# Side-chain substitutions in a minibinder against a glutaredoxin-like protein

The site on this glutaredoxin-like protein posed a mixed chemical problem: a binder had to cover exposed aromatic and aliphatic side chains while satisfying the backbone polar groups and charges beside them. All structures and outcomes described here were computational predictions, and none was checked by experiment.

Target sequence: MYTLSTCPWCKKSKSFFAEKNIPFEFIDYDKASEEEKQKIREVCSTYGEGIAFPFVIIGDDAVVGYNPQKYMKLLES

Starting minibinder, 75 residues: SLRRVLALIRIALANAPPESGVDLVTRIFAEVMRELRRLLTRERHRREFQRVIDESSTQIDFMRKAKKFLERILN

Predicted starting complex, target first:
Amino acid sequence: MYTLSTCPWCKKSKSFFAEKNIPFEFIDYDKASEEEKQKIREVCSTYGEGIAFPFVIIGDDAVVGYNPQKYMKLLES
Amino acid sequence: SLRRVLALIRIALANAPPESGVDLVTRIFAEVMRELRRLLTRERHRREFQRVIDESSTQIDFMRKAKKFLERILN
């Protein structure tokens, strides 16, 4: 998951996965190096969604924003 | 001032969601959050600000709603 350190919706998404005992990794975009930022933007662009945070990747799909209903749908499939 | 914050939000929204604008939008979002927490001193405005946060799901969604909120205040 890609996040911003100043973002309350990113905290909500992290709590969702932690409460369900689903392992996840995150990178704070706003704390990343310029090289890392460029790579994050490139990766996020491949999903065809607008880039906004939290940017949550589940398997081959992306969910942009705090959306626990979509998280559950993708995790169930 | 709140007018400066509104101007910053308008700039951010004009540059979203292009890949090249993500960094600018990220920096503006941090400044907007900091300034709104500092400048909104009336209890009614703080409650509306929190409601905007609670109803949003991304920083961009938040800025769209915050724009409307500030436009009402600054009338």

Each round introduced substitutions into the template, meaning the best binder design so far.

## Round 1. T26V, F29H, S57N and Q59H

Binder Thr26, Phe29 and Gln59 all touched target Leu4, while Ser57 lay against target Tyr66. Replacing them together did not appreciably change predicted binding. His29 only grazed the target, whereas His59 added a main-chain hydrogen bond with target Phe53, so losses and gains may have cancelled.

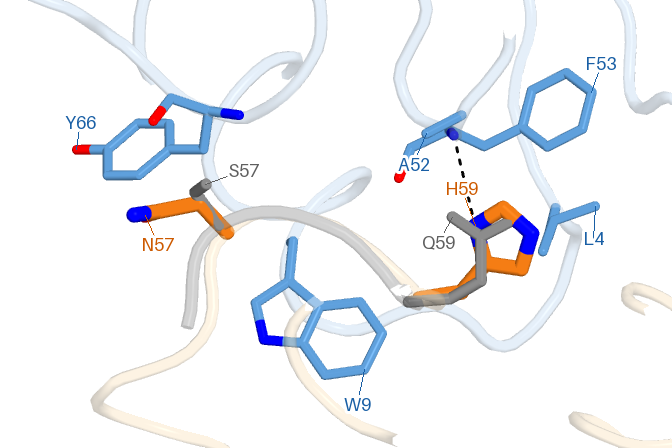
Q59H and S57N near target Phe53 and Tyr66, with old side chains in gray, new ones in orange and target residues in blue. These views use one predicted model apiece and draw its polar contacts as dashes; the text follows the consensus of the predictions, so the two can differ.

## Round 2. T26V

Binder Thr26 rested on target Leu4. Compared with the template, T26V alone produced equivalent predicted binding. Valine, which has a methyl in place of threonine's hydroxyl, also reached target Tyr29 and Phe53, apparently to little benefit.

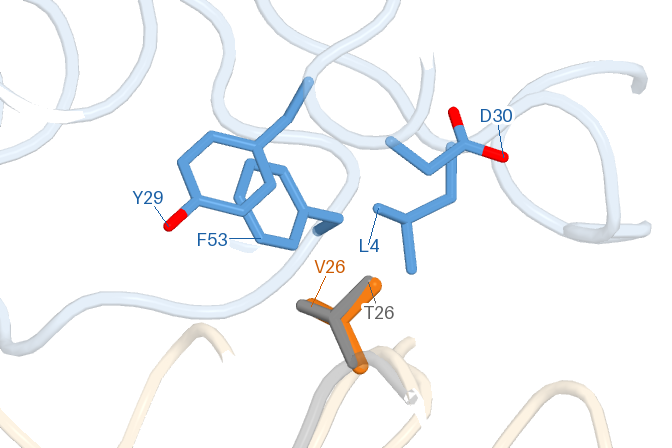
T26V beside target Leu4, Tyr29 and Phe53.

## Round 3. E19Y, F29L, A30L and I60R

Binder Glu19 hydrogen-bonded to target Ser45, Phe29 covered target Leu4, Thr6, Cys7 and Trp9, Ala30 grazed target Thr6, and Ile60 met target Ala52. Swapping in this set left a much weaker predicted binder. The complex could not be modelled reliably, leaving the cause unresolved.

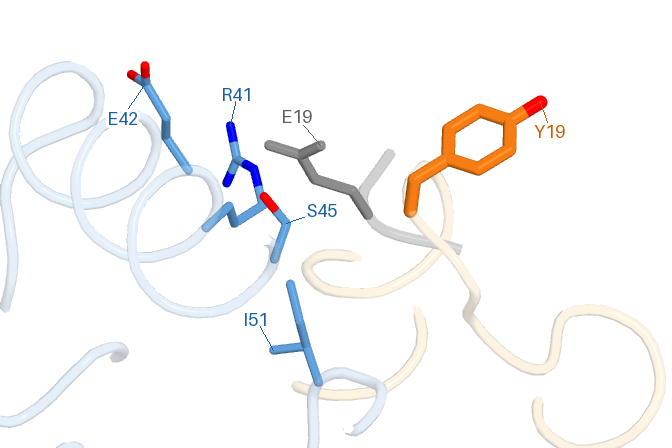
E19Y near target Arg41, Ser45 and Ile51.

## Round 4. S57N

Binder Ser57 touched target Tyr66 and shared a main-chain hydrogen bond with it. Here S57N kept predicted binding steady. Asparagine preserved both interactions, as might be expected where the hydrogen bond needs no side-chain atoms.

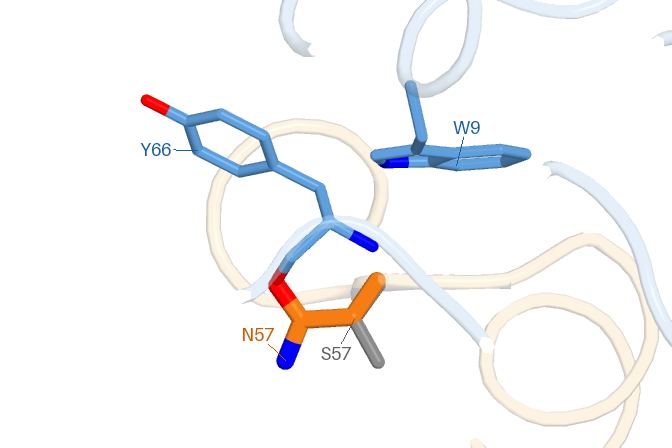
S57N beside target Trp9 and Tyr66.

## Round 5. T26F, S56F, Q59V and F62W

Binder Thr26 touched target Leu4, Ser56 and Phe62 contacted target Trp9, and Gln59 hydrogen-bonded to the backbone of target Phe53. The variant showed greatly reduced predicted binding. No dependable binding geometry emerged. Crowding by larger rings or loss of the glutamine amide could have contributed, but neither was isolated.

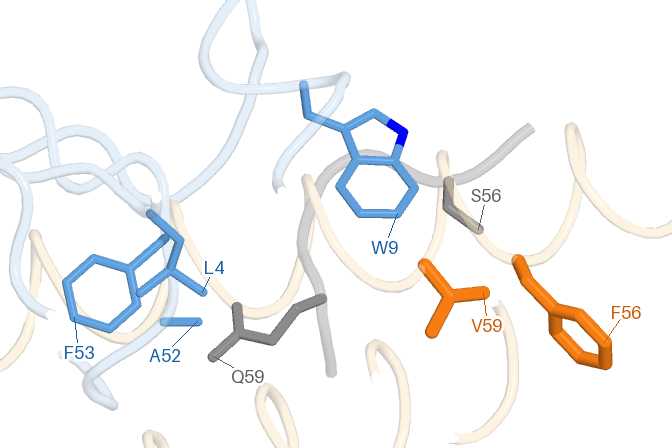
Q59V and S56F, overlaid on the earlier design's pose, near target Trp9 and Phe53.

## Round 6. Q59N

Besides bonding to the backbone of target Phe53, binder Gln59 lay against target Leu4 and Ala52. Q59N helped predicted binding and entered the template. Asn59 kept that bond, added a main-chain hydrogen bond with Phe53, and leaned on it instead of Ala52. Binder Thr26 also reached Phe53. Being one methylene shorter, asparagine probably let the backbones approach while retaining an amide.

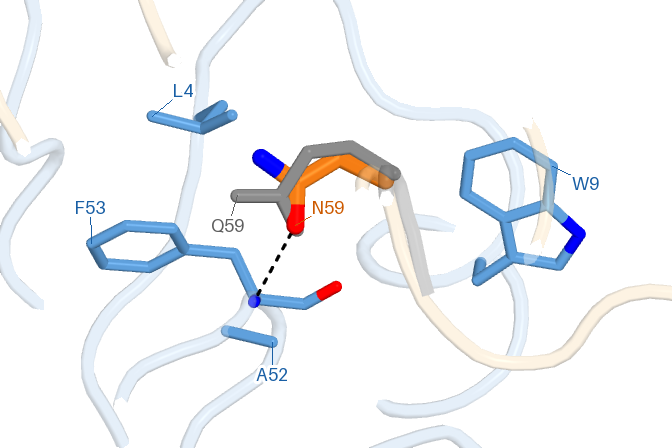
Q59N among target Leu4, Ala52 and Phe53.

## Round 7. P18N

Binder Pro18 sat in a loop without lasting target contact. Relative to the template, P18N produced tighter predicted binding and was carried forward. Asn18 made no persistent contact either, so the contacts did not explain the gain. Removing proline's backbone constraint may have relaxed the loop.

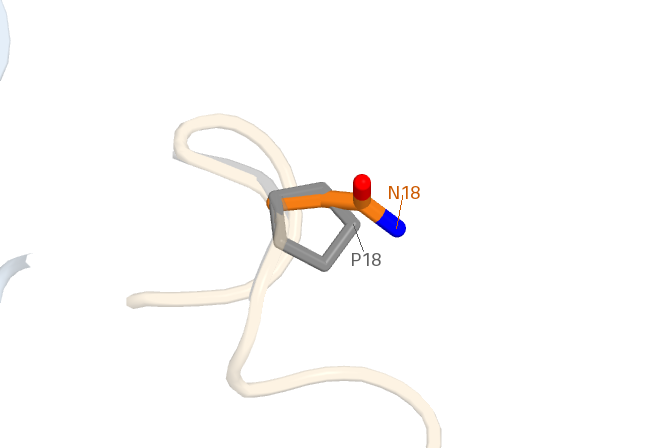
P18N, with no target residue near enough to be drawn.

## Round 8. E19P, T26V, T58N and N59P

Binder Glu19 and Asn59 hydrogen-bonded to target Ser45 and Phe53, respectively. Thr26 also met Phe53, and Thr58 touched target Ala52 and Val64. Swapping in these residues left a weaker predicted binder. Asn58 lost Val64, Pro19 touched only target Ile51, and Pro59 shifted to target Cys7 and Trp9. Proline cannot donate hydrogen bonds, which plausibly mattered at position 59.

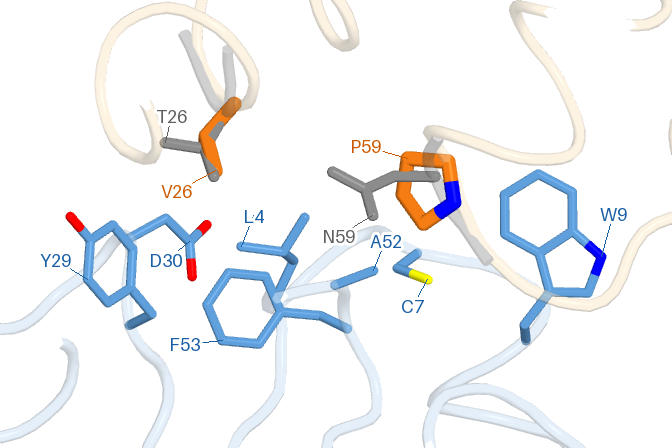
N59P and T26V near target Cys7, Trp9, Tyr29 and Phe53.

## Round 9. V22K

Val22, on the binder's second helix, nestled among target Tyr29, Arg41, Ile51 and Phe53. Here V22K sharply lowered predicted binding. Lys22 retained only Ile51, and binder Asp23 lost its salt bridge to target Lys37. A long, positive side chain probably suited neither the largely nonpolar pocket nor its arginine.

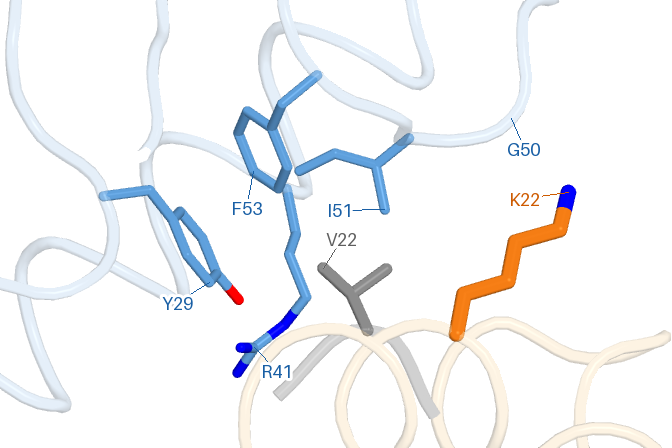
V22K among target Tyr29, Arg41, Ile51 and Phe53.

## Round 10. P17H, G21E, T26V and S57N

Binder Pro17 and Gly21 lacked stable target contacts, Thr26 touched target Leu4, Tyr29 and Phe53, and Ser57 bonded to target Tyr66. The variant showed improved predicted binding and became the template. Val26 kept the same partners, Asn57 added packing against Tyr66, and binder Glu19 shifted from target Arg41 toward Ser45 and Ile51. T26V and S57N had each been neutral earlier, so His17 and Glu21 may have helped by reshaping the loop, although neither engaged the target or was tested alone.

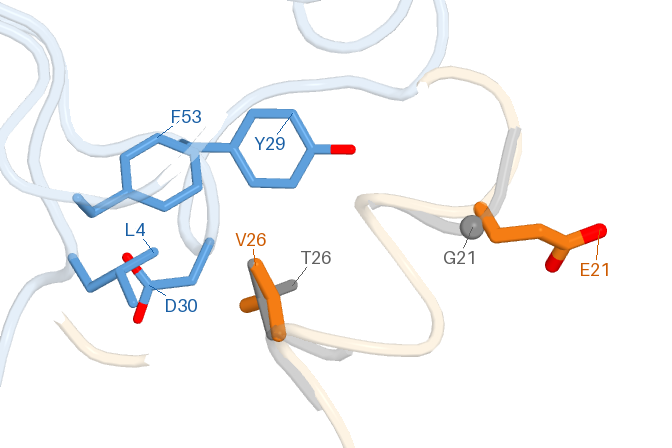
T26V and G21E, with target Leu4, Tyr29 and Phe53.

## Round 11. E19S, R42S, N57S and T58N

Binder Glu19 contacted target Ser45 and Ile51, Asn57 target Tyr66, and Thr58 target Ala52 and Val64, while Arg42 had no regular partner. The substitutions made no real difference to predicted binding and were not retained. The Ser45 hydrogen bond and the packing against Tyr66 and Val64 disappeared, suggesting that these loop contacts contributed little.

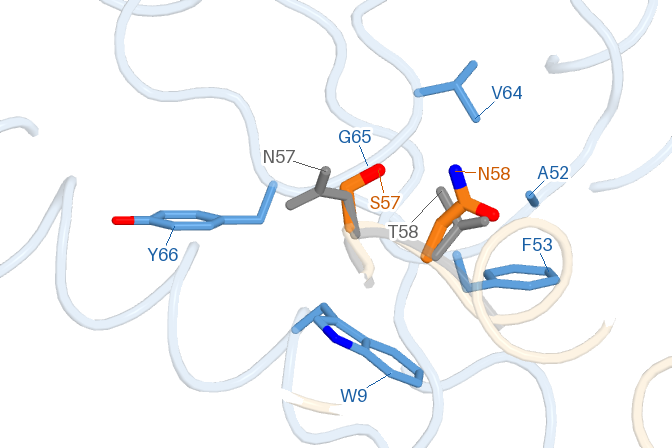
N57S and T58N near target Ala52, Val64 and Tyr66.

## Round 12. E19L, V26M, M33I and N57Y

Binder Glu19, Val26, Met33 and Asn57 touched target Ser45, Phe53, Pro8 and Tyr66, respectively. Compared with the template, this set produced far looser predicted binding. Most neighbours were preserved, but Leu19 lacked the Ser45 bond, Tyr57 kept only its backbone bond, and binder Val22 and Asn59 no longer packed against Phe53. Added bulk may have disturbed the fit around that ring.

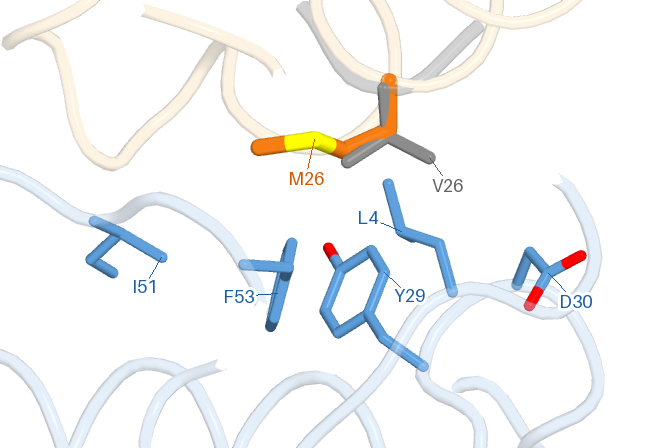
V26M beside target Leu4, Tyr29 and Phe53.

## Round 13. N57S

Binder Asn57 rested against target Tyr66 and bonded to its backbone. Swapping in serine left an equally good predicted binder, and the template stayed unchanged. Ser57 gave up the packing but kept the main-chain bond, probably the more important interaction.

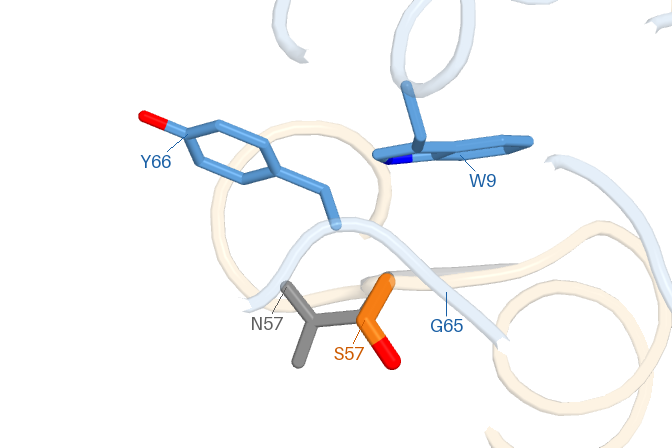
N57S near target Gly65 and Tyr66.

## Round 14. E19L, V22L, N57M and N59W

Binder Glu19, Asn57 and Asn59 hydrogen-bonded to target Ser45, Tyr66 and Phe53, respectively, and Val22 filled the pocket beside target Ile51. Here the substitutions lowered predicted binding severely. Only the Tyr66 bond survived among these, and Leu22 lost Ile51. Trp59 touched Phe53 without bonding to it, a plausible but unisolated cause.

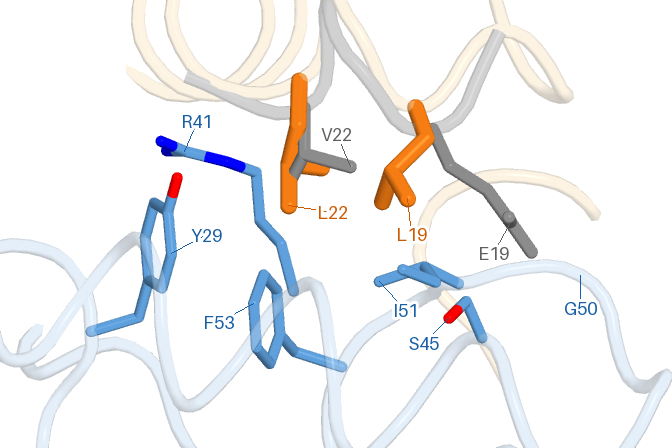
V22L and E19L near target Tyr29, Ser45, Ile51 and Phe53.

## Round 15. E19P, N57S, T58N and N59Q

Binder Glu19, Asn57 and Thr58 met target Ser45, Tyr66 and Val64, respectively, while Asn59 paired with the backbone of target Phe53. The variant showed reduced predicted binding. The Ser45 and Val64 contacts were lost, and Gln59 bonded to Phe53 only through its side chain. Reversal of the round 6 substitution was a likely contributor.

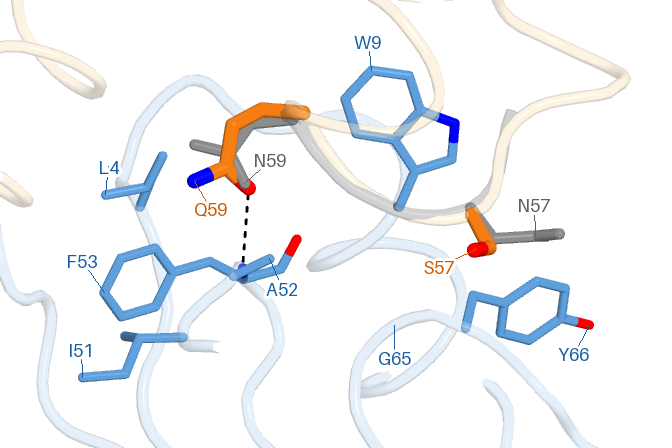
N57S and N59Q near target Ala52, Phe53 and Tyr66.

## Round 16. N59I

Binder Asn59 used both its side chain and its main chain to bond to target Phe53. N59I hurt predicted binding badly. Ile59 kept the main-chain bond and touched target Leu4, Trp9 and Phe53, but had no amide to offer. Nonpolar packing apparently could not replace a polar partner for the target backbone, and binder Glu19 and Val26 also lost contacts.

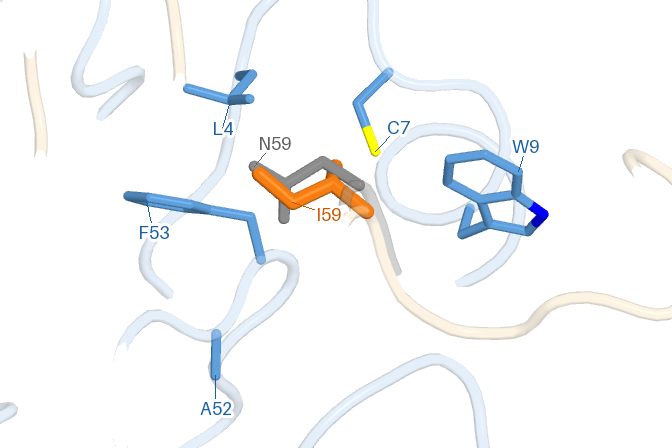
N59I among target Leu4, Trp9 and Phe53.

## Round 17. V26I

Binder Val26 sat against target Leu4, Tyr29 and Phe53. Relative to the template, V26I produced looser predicted binding. Ile26 kept those partners and added target Asp30, but binder Asn59 lost its packing against Phe53. The extra carbon may have wedged the surfaces apart.

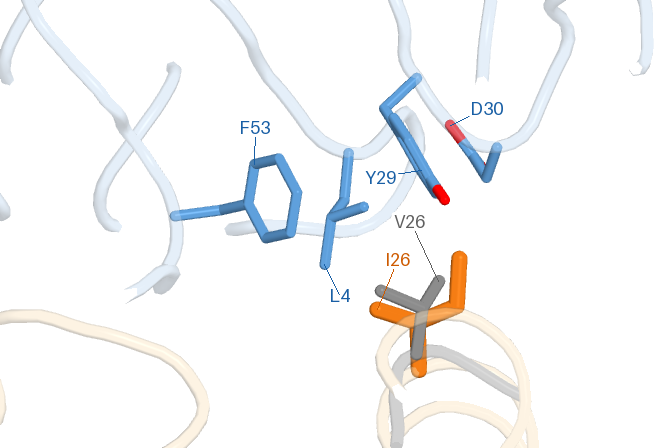
V26I beside target Leu4, Tyr29, Asp30 and Phe53.

## Round 18. E19K

Binder Glu19 hydrogen-bonded to target Ser45 and lay on target Ile51. Swapping in lysine left a binder predicted to be about as good, and glutamate was retained. Lys19 merely brushed the target, suggesting that neither the negative charge nor the bond was essential.

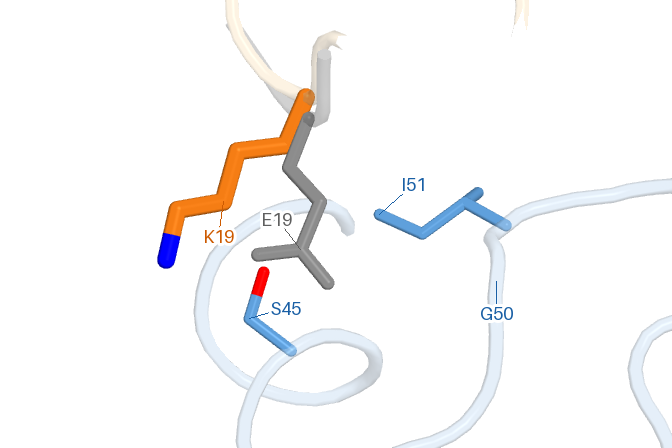
E19K near target Ser45 and Ile51.

## Round 19. R10K, T58N, N59Q and K67E

Binder Arg10 and Lys67 made no sustained target contact, Thr58 touched target Ala52 and Val64, and Asn59 held target Phe53. Here the substitutions lowered predicted binding. Asn58 lost Val64, binder Glu19 lost its bond to target Ser45, and Gln59 again lacked the main-chain bond. As in round 15, the longer amide was the likeliest cause.

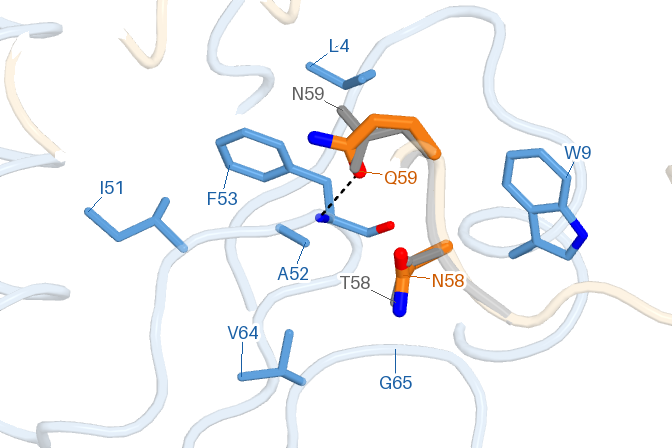
N59Q and T58N near target Ala52, Phe53 and Val64.

## The resulting design and the target's preferences

The best design came from round 10 and carried P17H, P18N, G21E, T26V, S57N and Q59N. It was predicted to bind far better than the starting design, with a confidently modelled interface.

Final sequence: SLRRVLALIRIALANAHNESEVDLVVRIFAEVMRELRRLLTRERHRREFQRVIDESNTNIDFMRKAKKFLERILN

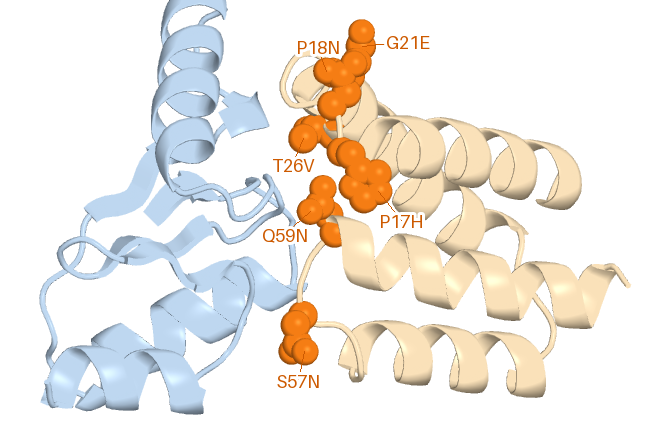
The final complex, with the target in pale blue, the binder in pale orange and side chains differing from the start as orange spheres.

The predictions favored a close fit around target Phe53. This meant asparagine at binder position 59 to hydrogen-bond with the target backbone, a compact nonpolar valine at 22, and a small valine or threonine at 26. Position 57 bonded to target Tyr66 through its main chain and accepted serine or asparagine, while position 19 tolerated charge reversal. Just outside the interface, asparagine was preferred to proline at 18.

Binder Phe29, Met33, Ile53, Ser56 and Phe62 formed a mostly nonpolar cover over target Pro8 and Trp9. Binder Thr58 and Ile60 met target Ala52, and binder Asp23 paired with target Lys37, although none of these positions was varied alone. The models disfavored lysine at 22, isoleucine at 26, and either a longer amide or a nonpolar side chain at 59, as well as combinations that enlarged several interface residues at once.